The target was the flagellar protein FlhE from Halomonas, possibly a single domain of it.

Target sequence: MLGCWRYMIGVLVLALASSSLAHGASSSWVTHVPGLTVAMSDRASRSEAVSPPAGAAVPGAVIERIQWQYQHAPGAQINAWLCHSERCVPLSGMRGETRALSGARATMPLHFQFALRPGQRPVRVKGLQMIINYQ

Starting minibinder, 91 residues: DEEVDVDEDEYNIELFDALLYNVKTGKLKDIEVYLYMPKDPEYLGDIHIIKFGKNAKPRNIKLIPKGDYFSFKLKGKTYYLKFTKYKKRVN

Folding the sequences together gives this model.
């Protein structure tokens, strides 16, 4: 009974420590991206590209999922993408998460792209944010 | 289409390369345009403030969407405007 209790306490402490280290050092990073004006429909307007901070992702780390968001005036009709190098995946709505870039190199830059839908006048997007979970 | 006195602190001034087409003459020009976007993102209107070149004055322009370009009138003449490249915010 005493040895089982001591093992359970030791396992809990080790598990908490492992979770903290993985989460804080190598599990995710957050970035905010400057806003932009979208005025073209036949070609995308691209945001600034963002890369992980030094030490956030090691060589060989891969993207698991990305939580993303941006803001525009209600009723604006735009198409949005999240891009890893030349690979772009479509985004639906003004916030969500995607696994479509799962397995892509976590050390490579990411950016948003936007285009006007037909009939939309120029519109500003702001509040661009990504939370990148990687393994 | 009237020249407008603008409080630039209320706008993001966005520089674009664009194509400008005069419908009557058929003249097509590469130009730089300054699109004044309100900092308040709630506005969705059909009138925009645009400066056609660095040394021009800003004007109220009603943009009418036409597929991948816009139509507008200025001083009784019809033009097409197609933004081709975002360059920078200048303010």
């Amino acid at each position: 009974m005493l040895g089982c209790w001591r093992y359970m306490i030791g396992v809990l402490v080790l598990a908490l420590a492992s979770s903290s280290l993985a989460h804080g050092a190598s599990s995710s990073w957050v970035t905010h991206v400057p806003g932009l004006t979208v005025a073209m429909s036949d070609r995308a307007s691209r945001s600034e590209a963002v890369s992980p901070p030094a030490g956030a992702a090691v060589p060989g780390a891969v993207i698991e999922r990305i939580q993303w968001q941006y803001q525009h005036a209600p009723g604006a009709q735009i198409n949005a993408w999240l891009c890893h190098s030349e690979r772009c995946v479509p985004l639906s709505g003004m916030r969500g998460e995607t696994r479509a870039l799962s397995g892509a190199r976590a050390t490579m830059p990411l950016h948003f792209q936007f285009a006007l839908r037909p009939g939309q006048r120029p519109v500003r997007v702001k509040g661009l944010q990504m939370i990148i979970n990687y393994q | 289409d009237e020249e407008v006195d603008v409080d630039e602190d209320e706008y993001n001034i966005e520089l674009f390369d664009a194509l400008l087409y005069n419908v009557k003459t058929g003249k097509l020009k590469d130009i730089e345009v300054y699109l004044y976007m309100p900092k308040d993102p709630e506005y969705l209107g059909d009138i925009h403030i645009i400066k056609f070149g660095k040394n021009a004055k800003p004007r109220n322009i009603k943009l009418i969407p036409k597929g991948d370009y816009f139509s507008f009138k200025l001083k009784g003449k019809t033009y097409y405007l197609k933004f081709t490249k975002y360059k920078k915010r200048v303010n």

The site spanned strands and loops of FlhE, chiefly T37 to R43 and G119 to K126, plus a loop around A73. It mixed small nonpolar residues such as A39 and P122 with charged ones such as D42, R121 and R124. All structures and binding outcomes here were computer predictions, not measurements. The starting design served as the first running best.

## Variant 1

The binder mutations were E to Y at position 14 and F to N at position 70. E14 had hydrogen-bonded to target T37 and formed a salt bridge with R124, while F70 lay against target R121 and P122. The variant's predicted grip was far looser than before, and it was dropped. No reliable pose emerged, but losing a charge pair, an aromatic surface or both was a plausible cause.

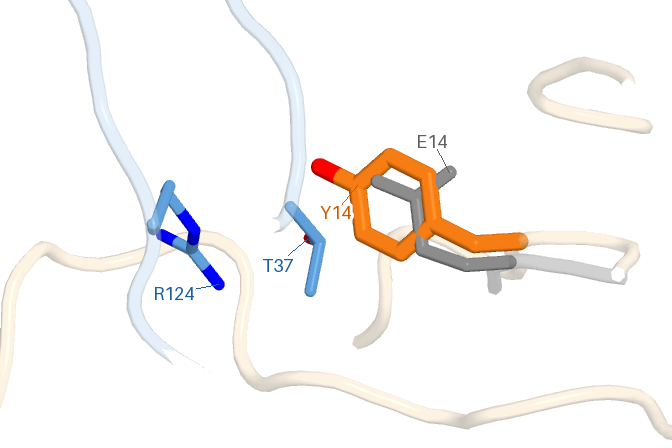
E to Y at binder position 14 beside target T37 and R124, with the old side chain gray, the new one orange and target residues blue. Dashes in these pictures mark polar contacts in a single prediction; the text counts only contacts that most of the models share.

## Variant 2

This variant changed L to G at position 44, L to R at position 63 and F to M at position 83. L44 had touched target A73, G75 and A76, and F83 target A39. L63 had met target P122 and made a backbone hydrogen bond to R121. We'd expect binding to be far weaker than the running best's, so nothing was kept. The binder could not be placed with confidence. Glycine may have removed useful packing, or the arginine may have repelled target R121.

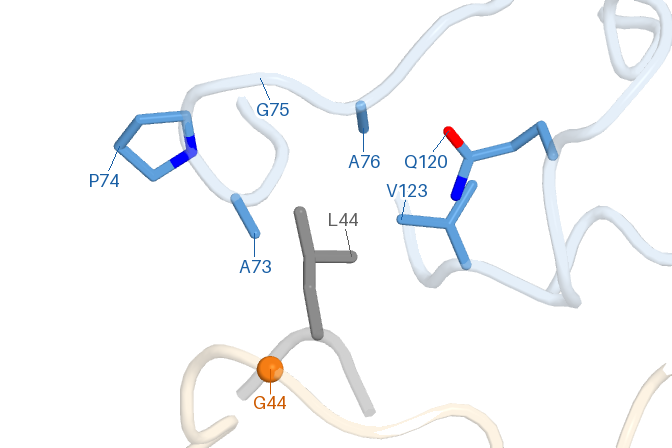
L to G at position 44, laid onto the earlier pose, with target A73 to A76, Q120 and V123.

## Variant 3

The mutations were P to F at position 41 and P to F at position 65. P41 had rested on target K126, and P65 on target G119 and R121. According to the prediction, the variant bound far worse than the running best, which stayed. Its pose was uncertain. The large rings may have fitted poorly, or the prolines may have been holding the backbone in shape.

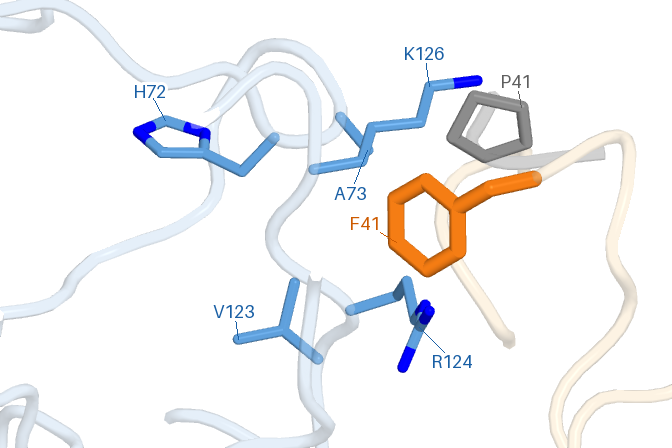
P to F at position 41, with target H72, A73, R124 and K126.

## Variant 4

Next came P to E at position 65 and F to D at position 70. Both old residues had touched target R121, with P65 also reaching target G119 and F70 target P122. The modelled grip was far looser than before, and the pair was discarded. No dependable structure resulted. Acids near the target's arginine apparently could not substitute for nonpolar packing.

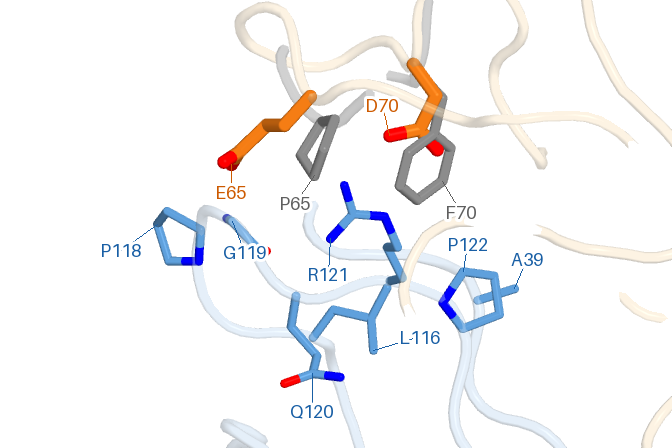
F to D at position 70 and P to E at position 65, laid onto the earlier pose, with target P118 to P122.

## Variant 5

This variant changed L to F at position 35 and F to Y at position 83. L35 had sat against target P122, and F83 against target A39. Expected binding was far weaker than the running best's, and neither mutation was kept. The placement was unresolved, though one of these spots may have lacked room for a larger group.

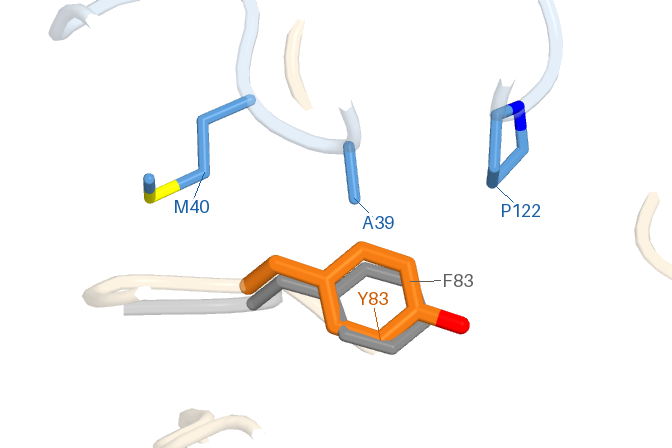
F to Y at position 83, with target A39, M40 and P122.

## Variant 6

The mutations were L to Q at position 63 and T to M at position 84. The old residues had made backbone hydrogen bonds to target R121 and R43 respectively, and L63 also touched target P122. The prediction had this variant binding far worse than the running best, so it was set aside. It gave no trustworthy pose. Backbone bonds need no particular side chain, so altered packing or strand shape seemed the likelier cause.

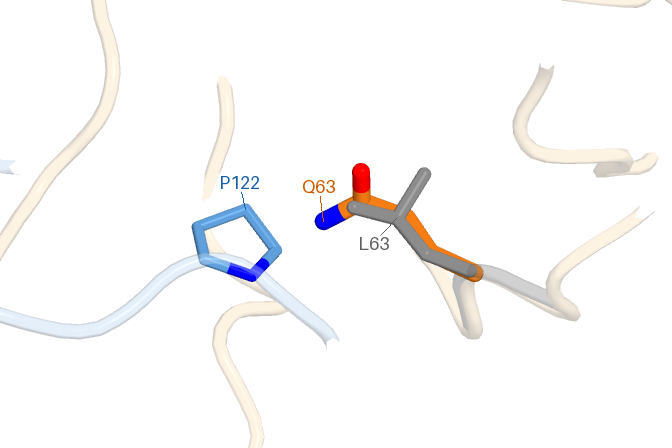
L to Q at position 63, laid onto the earlier pose, with target P122.

## Variant 7

Here P to E at position 41 accompanied F to Y at position 70. P41 had contacted target K126, and F70 target R121 and P122. The computed grip was far looser than before, and the starting design stayed. With the pose in doubt, possible causes included a loosened binder loop and the cost of burying a hydroxyl.

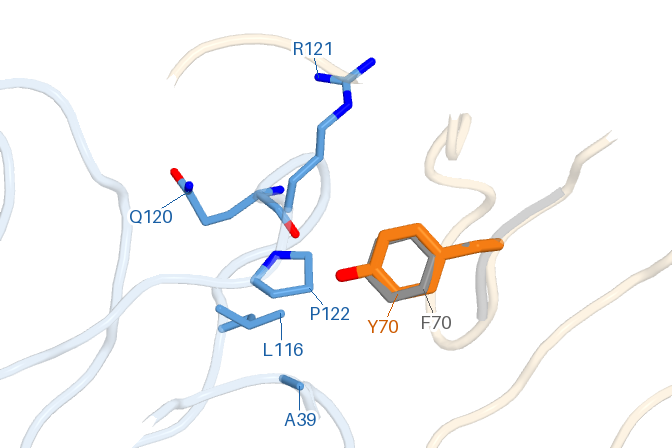
F to Y at position 70, laid onto the earlier pose, with target A39, L116, R121 and P122.

## Variant 8

The mutations were N to D at position 12 and K to E at position 39. N12 had only grazed target R124, and K39 had no stable contact. We'd expect binding to be stronger than the running best's, and both were carried forward. D12 formed a salt bridge with target R124, E39 brushed target K126, and binder M37 gained packing against target R124. Negative charge probably suited this basic patch, although neither mutation was tested alone.

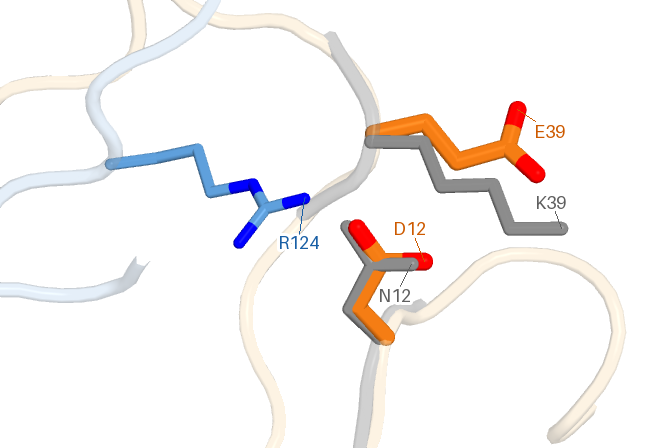
N to D at position 12 and K to E at position 39, with target R124 and the old binder laid onto the new pose.

## Variant 9

This variant changed Y to K at position 43 and H to F at position 48. In the running best, Y43 had skimmed target A73 and H48 lay against target R121. According to the prediction, the variant bound better, and it became the running best. F48 covered target R121 and P122, while K43 made no lasting contact. Binder L44 traded target G75 and A76 for V123. A more hydrophobic ring plausibly suited the proline, but the credit could not be divided.

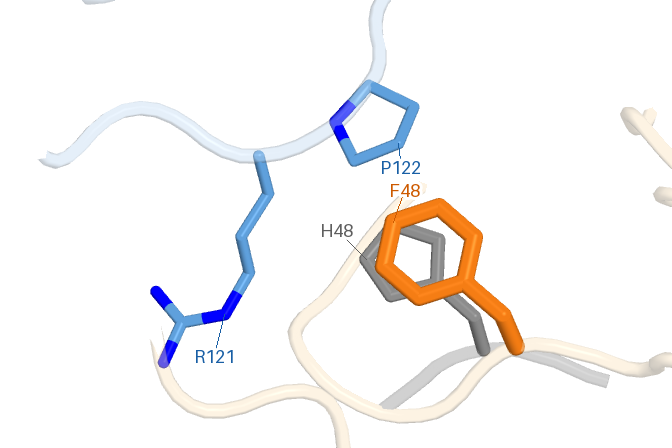
H to F at position 48, with target R121 and P122.

## Variant 10

The mutations were E to D at position 14 and M to T at position 37. E14 had engaged target T37 and R124, and binder M37 had touched target T37, P122 and V123. The predicted grip was about as tight as before, so the running best stayed. D14 only brushed target T37, to which the new threonine hydrogen-bonded. Added packing by binder D12 and P41 may have offset the contacts lost by binder L35 and L63.

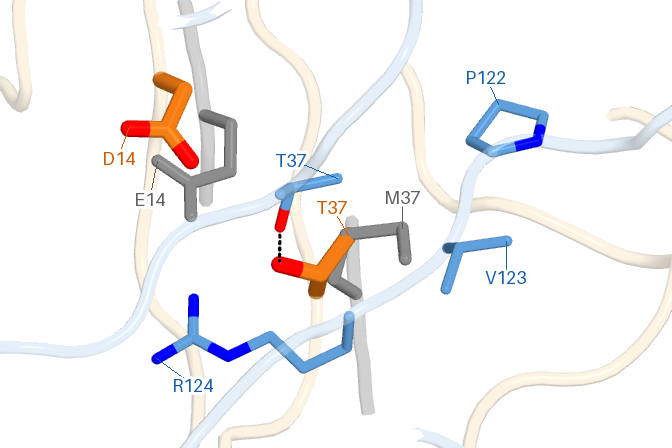
M to T at position 37 and E to D at position 14, with target T37 and P122 to R124.

## Variant 11

This variant combined E to Q at position 39, P to L at position 65 and F to M at position 83. E39 had grazed target K126, P65 had met target G119 and R121, and F83 target A39. Expected binding was weaker than the running best's, and the variant was dropped. Q39 had no steady partner, L65 touched target S41, P118 and G119, and M83 reached target A39 and M40. These broader contacts did not explain the decline; the lost charge, rigidity or ring may have mattered more.

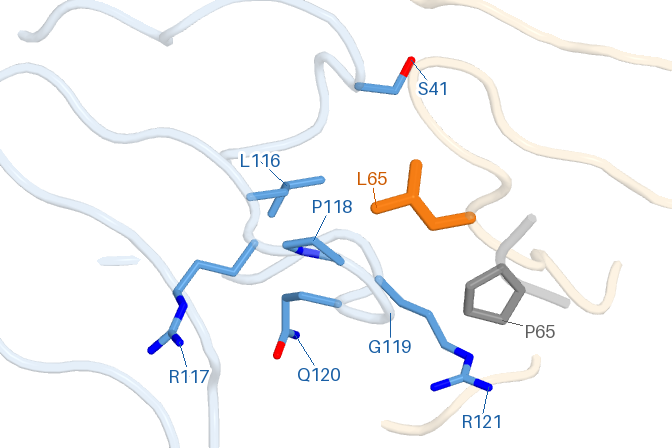
P to L at position 65, with target S41 and L116 to R121.

## Variant 12

The mutations were E to S at position 14 and L to Q at position 35. E14 had bonded to target T37 and R124, and L35 had rested on target P122. The variant was predicted to bind far worse than the running best and was not kept. S14 lost the salt bridge and scarcely reached target T37. Q35 still met target P122, but binder M37 no longer did. The missing charge, or a polar amide against proline, could have been responsible.

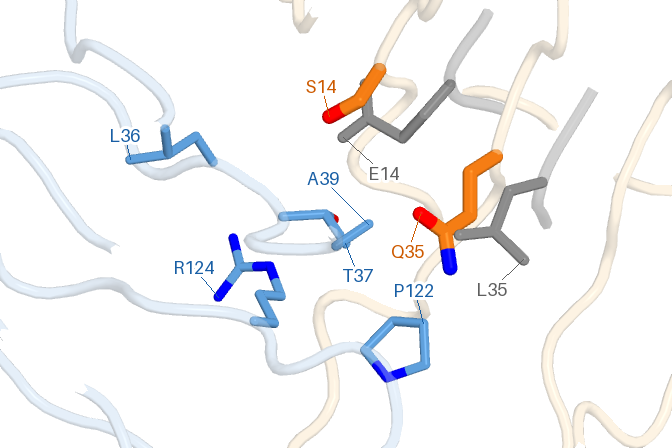
L to Q at position 35 and E to S at position 14, with target T37, P122 and R124.

## Variant 13

This variant changed E to D at position 14, D to L at position 46 and N to K at position 55. E14 had engaged target T37 and R124, D46 had lain against target R121, and N55 had no regular contact. The modelled grip was tighter than before, and all three were carried forward. D14 kept the hydrogen bond and salt bridge, L46 only grazed target R121, and K55 found no partner. Binder D12 gained packing on target R124, and binder L44 shifted to target A73 and G75, while binder L63 lost its backbone bond. The shorter acid may have fitted better here, but it had brought no net gain in variant 10, so the cause remained open.

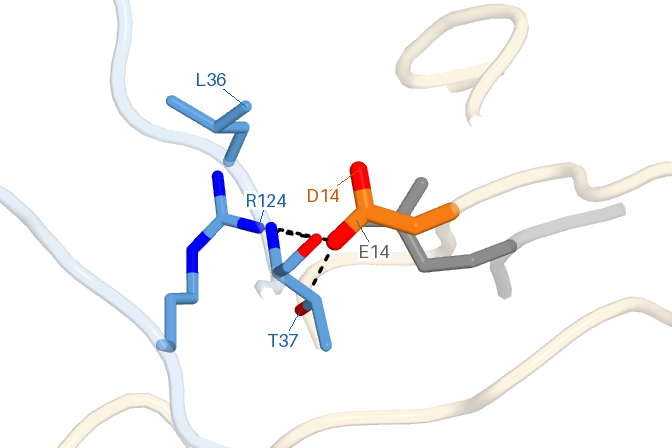
E to D at position 14, with target L36, T37 and R124.

## Variant 14

The mutations were D to E at position 14 and F to L at position 83. D14 had bonded to target T37 and R124, and F83 had covered target A39 and M40. We'd expect binding to be far weaker than the running best's, so both were discarded. E14 kept the polar bonds, but neither it nor binder F16 packed against target T37, and L83 hardly reached target A39 and M40. Since glutamate had served in earlier running bests, the lost ring seemed the likelier cause.

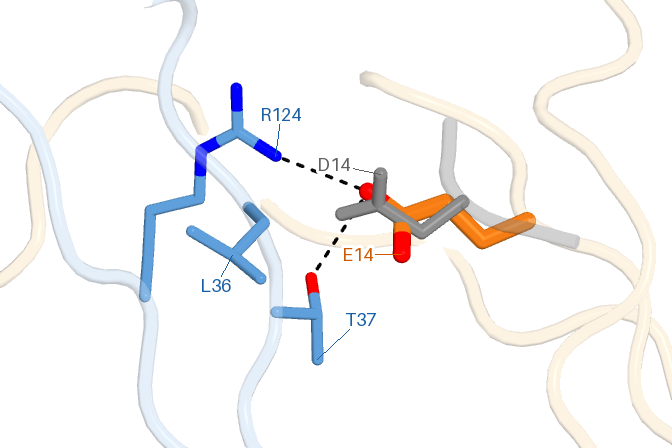
D to E at position 14, with target L36, T37 and R124.

## Variant 15

Here K to V at position 82 accompanied F to L at position 83. K82 had formed a salt bridge with target D42 while lying near R43, and F83 had touched target A39 and M40. According to the prediction, the variant bound far worse than the running best, which stayed. No convincing pose was found. Losing the ring, the salt bridge or both may have released this edge of the interface.

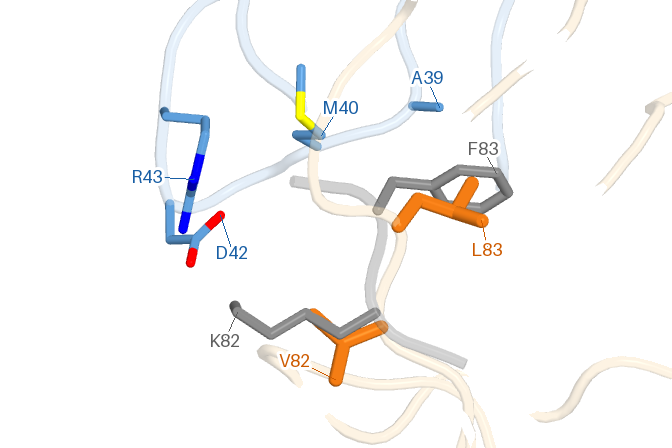
F to L at position 83 and K to V at position 82, with target A39, M40, D42 and R43.

## Variant 16

This variant combined E to R at position 39, D to F at position 68 and T to V at position 84. E39 had brushed target K126, D68 had hydrogen-bonded to target S41 beside D42, and T84 had made a backbone bond to target R43. The computed grip was far looser than before, and nothing was kept. R39 skimmed target R124, F68 lay on target S41 and D42, and V84 only grazed target M40 and R43. Binder D14 also lost its salt bridge. The missing polar bonds probably outweighed a new one from binder G67 to target S41.

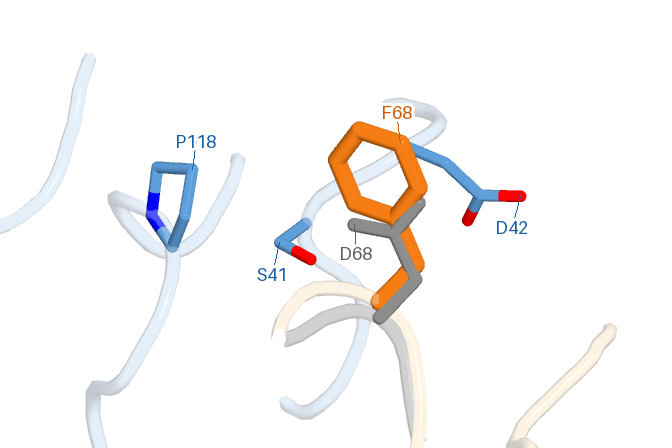
D to F at position 68, with target S41, D42 and P118.

## Variant 17

The mutations were L to I at position 35 and F to S at position 70. Both old residues had pressed against target P122. Expected binding was far weaker than the running best's, and the variant was dropped. I35 touched target T37 instead, and S70 had no persistent contact. Binder L63 picked up target P122, but apparently could not replace the lost cover.

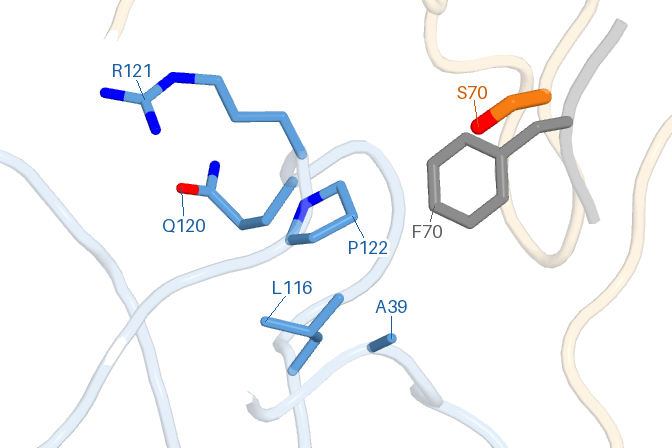
F to S at position 70, with target A39, L116, R121 and P122.

## The final design and what FlhE favored

Variant 13 was the overall best, predicted to bind far better than the start. It carried the mutations of variants 8, 9 and 13.

Final sequence: DEEVDVDEDEYDIDLFDALLYNVKTGKLKDIEVYLYMPEDPEKLGLIFIIKFGKKAKPRNIKLIPKGDYFSFKLKGKTYYLKFTKYKKRVN

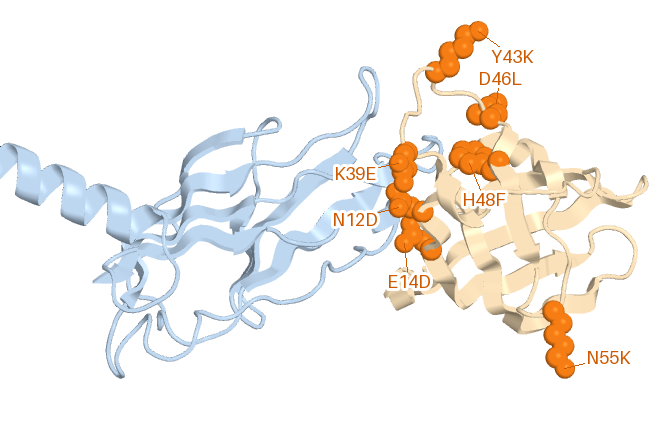
The whole final complex, with the target pale blue, the binder pale orange and side chains that differ from the start as orange spheres.

The predictions favored acidic side chains facing target R124, supplied by binder D12 and D14, with D14 also hydrogen-bonding to target T37. They favored hydrophobic cover for target P122 from binder L35, F48 and F70, and a phenylalanine at binder position 83 over target A39 and M40. Binder F16 and M37 packed around target T37, while binder D68, K82 and T84 made polar links to target S41, D42 and R43 respectively.

The changes to avoid, on these predictions, were polar replacements for binder F70, substitutions of binder L35, L63 or F83, removal of binder P41 or P65, and nonpolar swaps at the polar links. Every mutation was tested alongside others, so each preference remained an inference.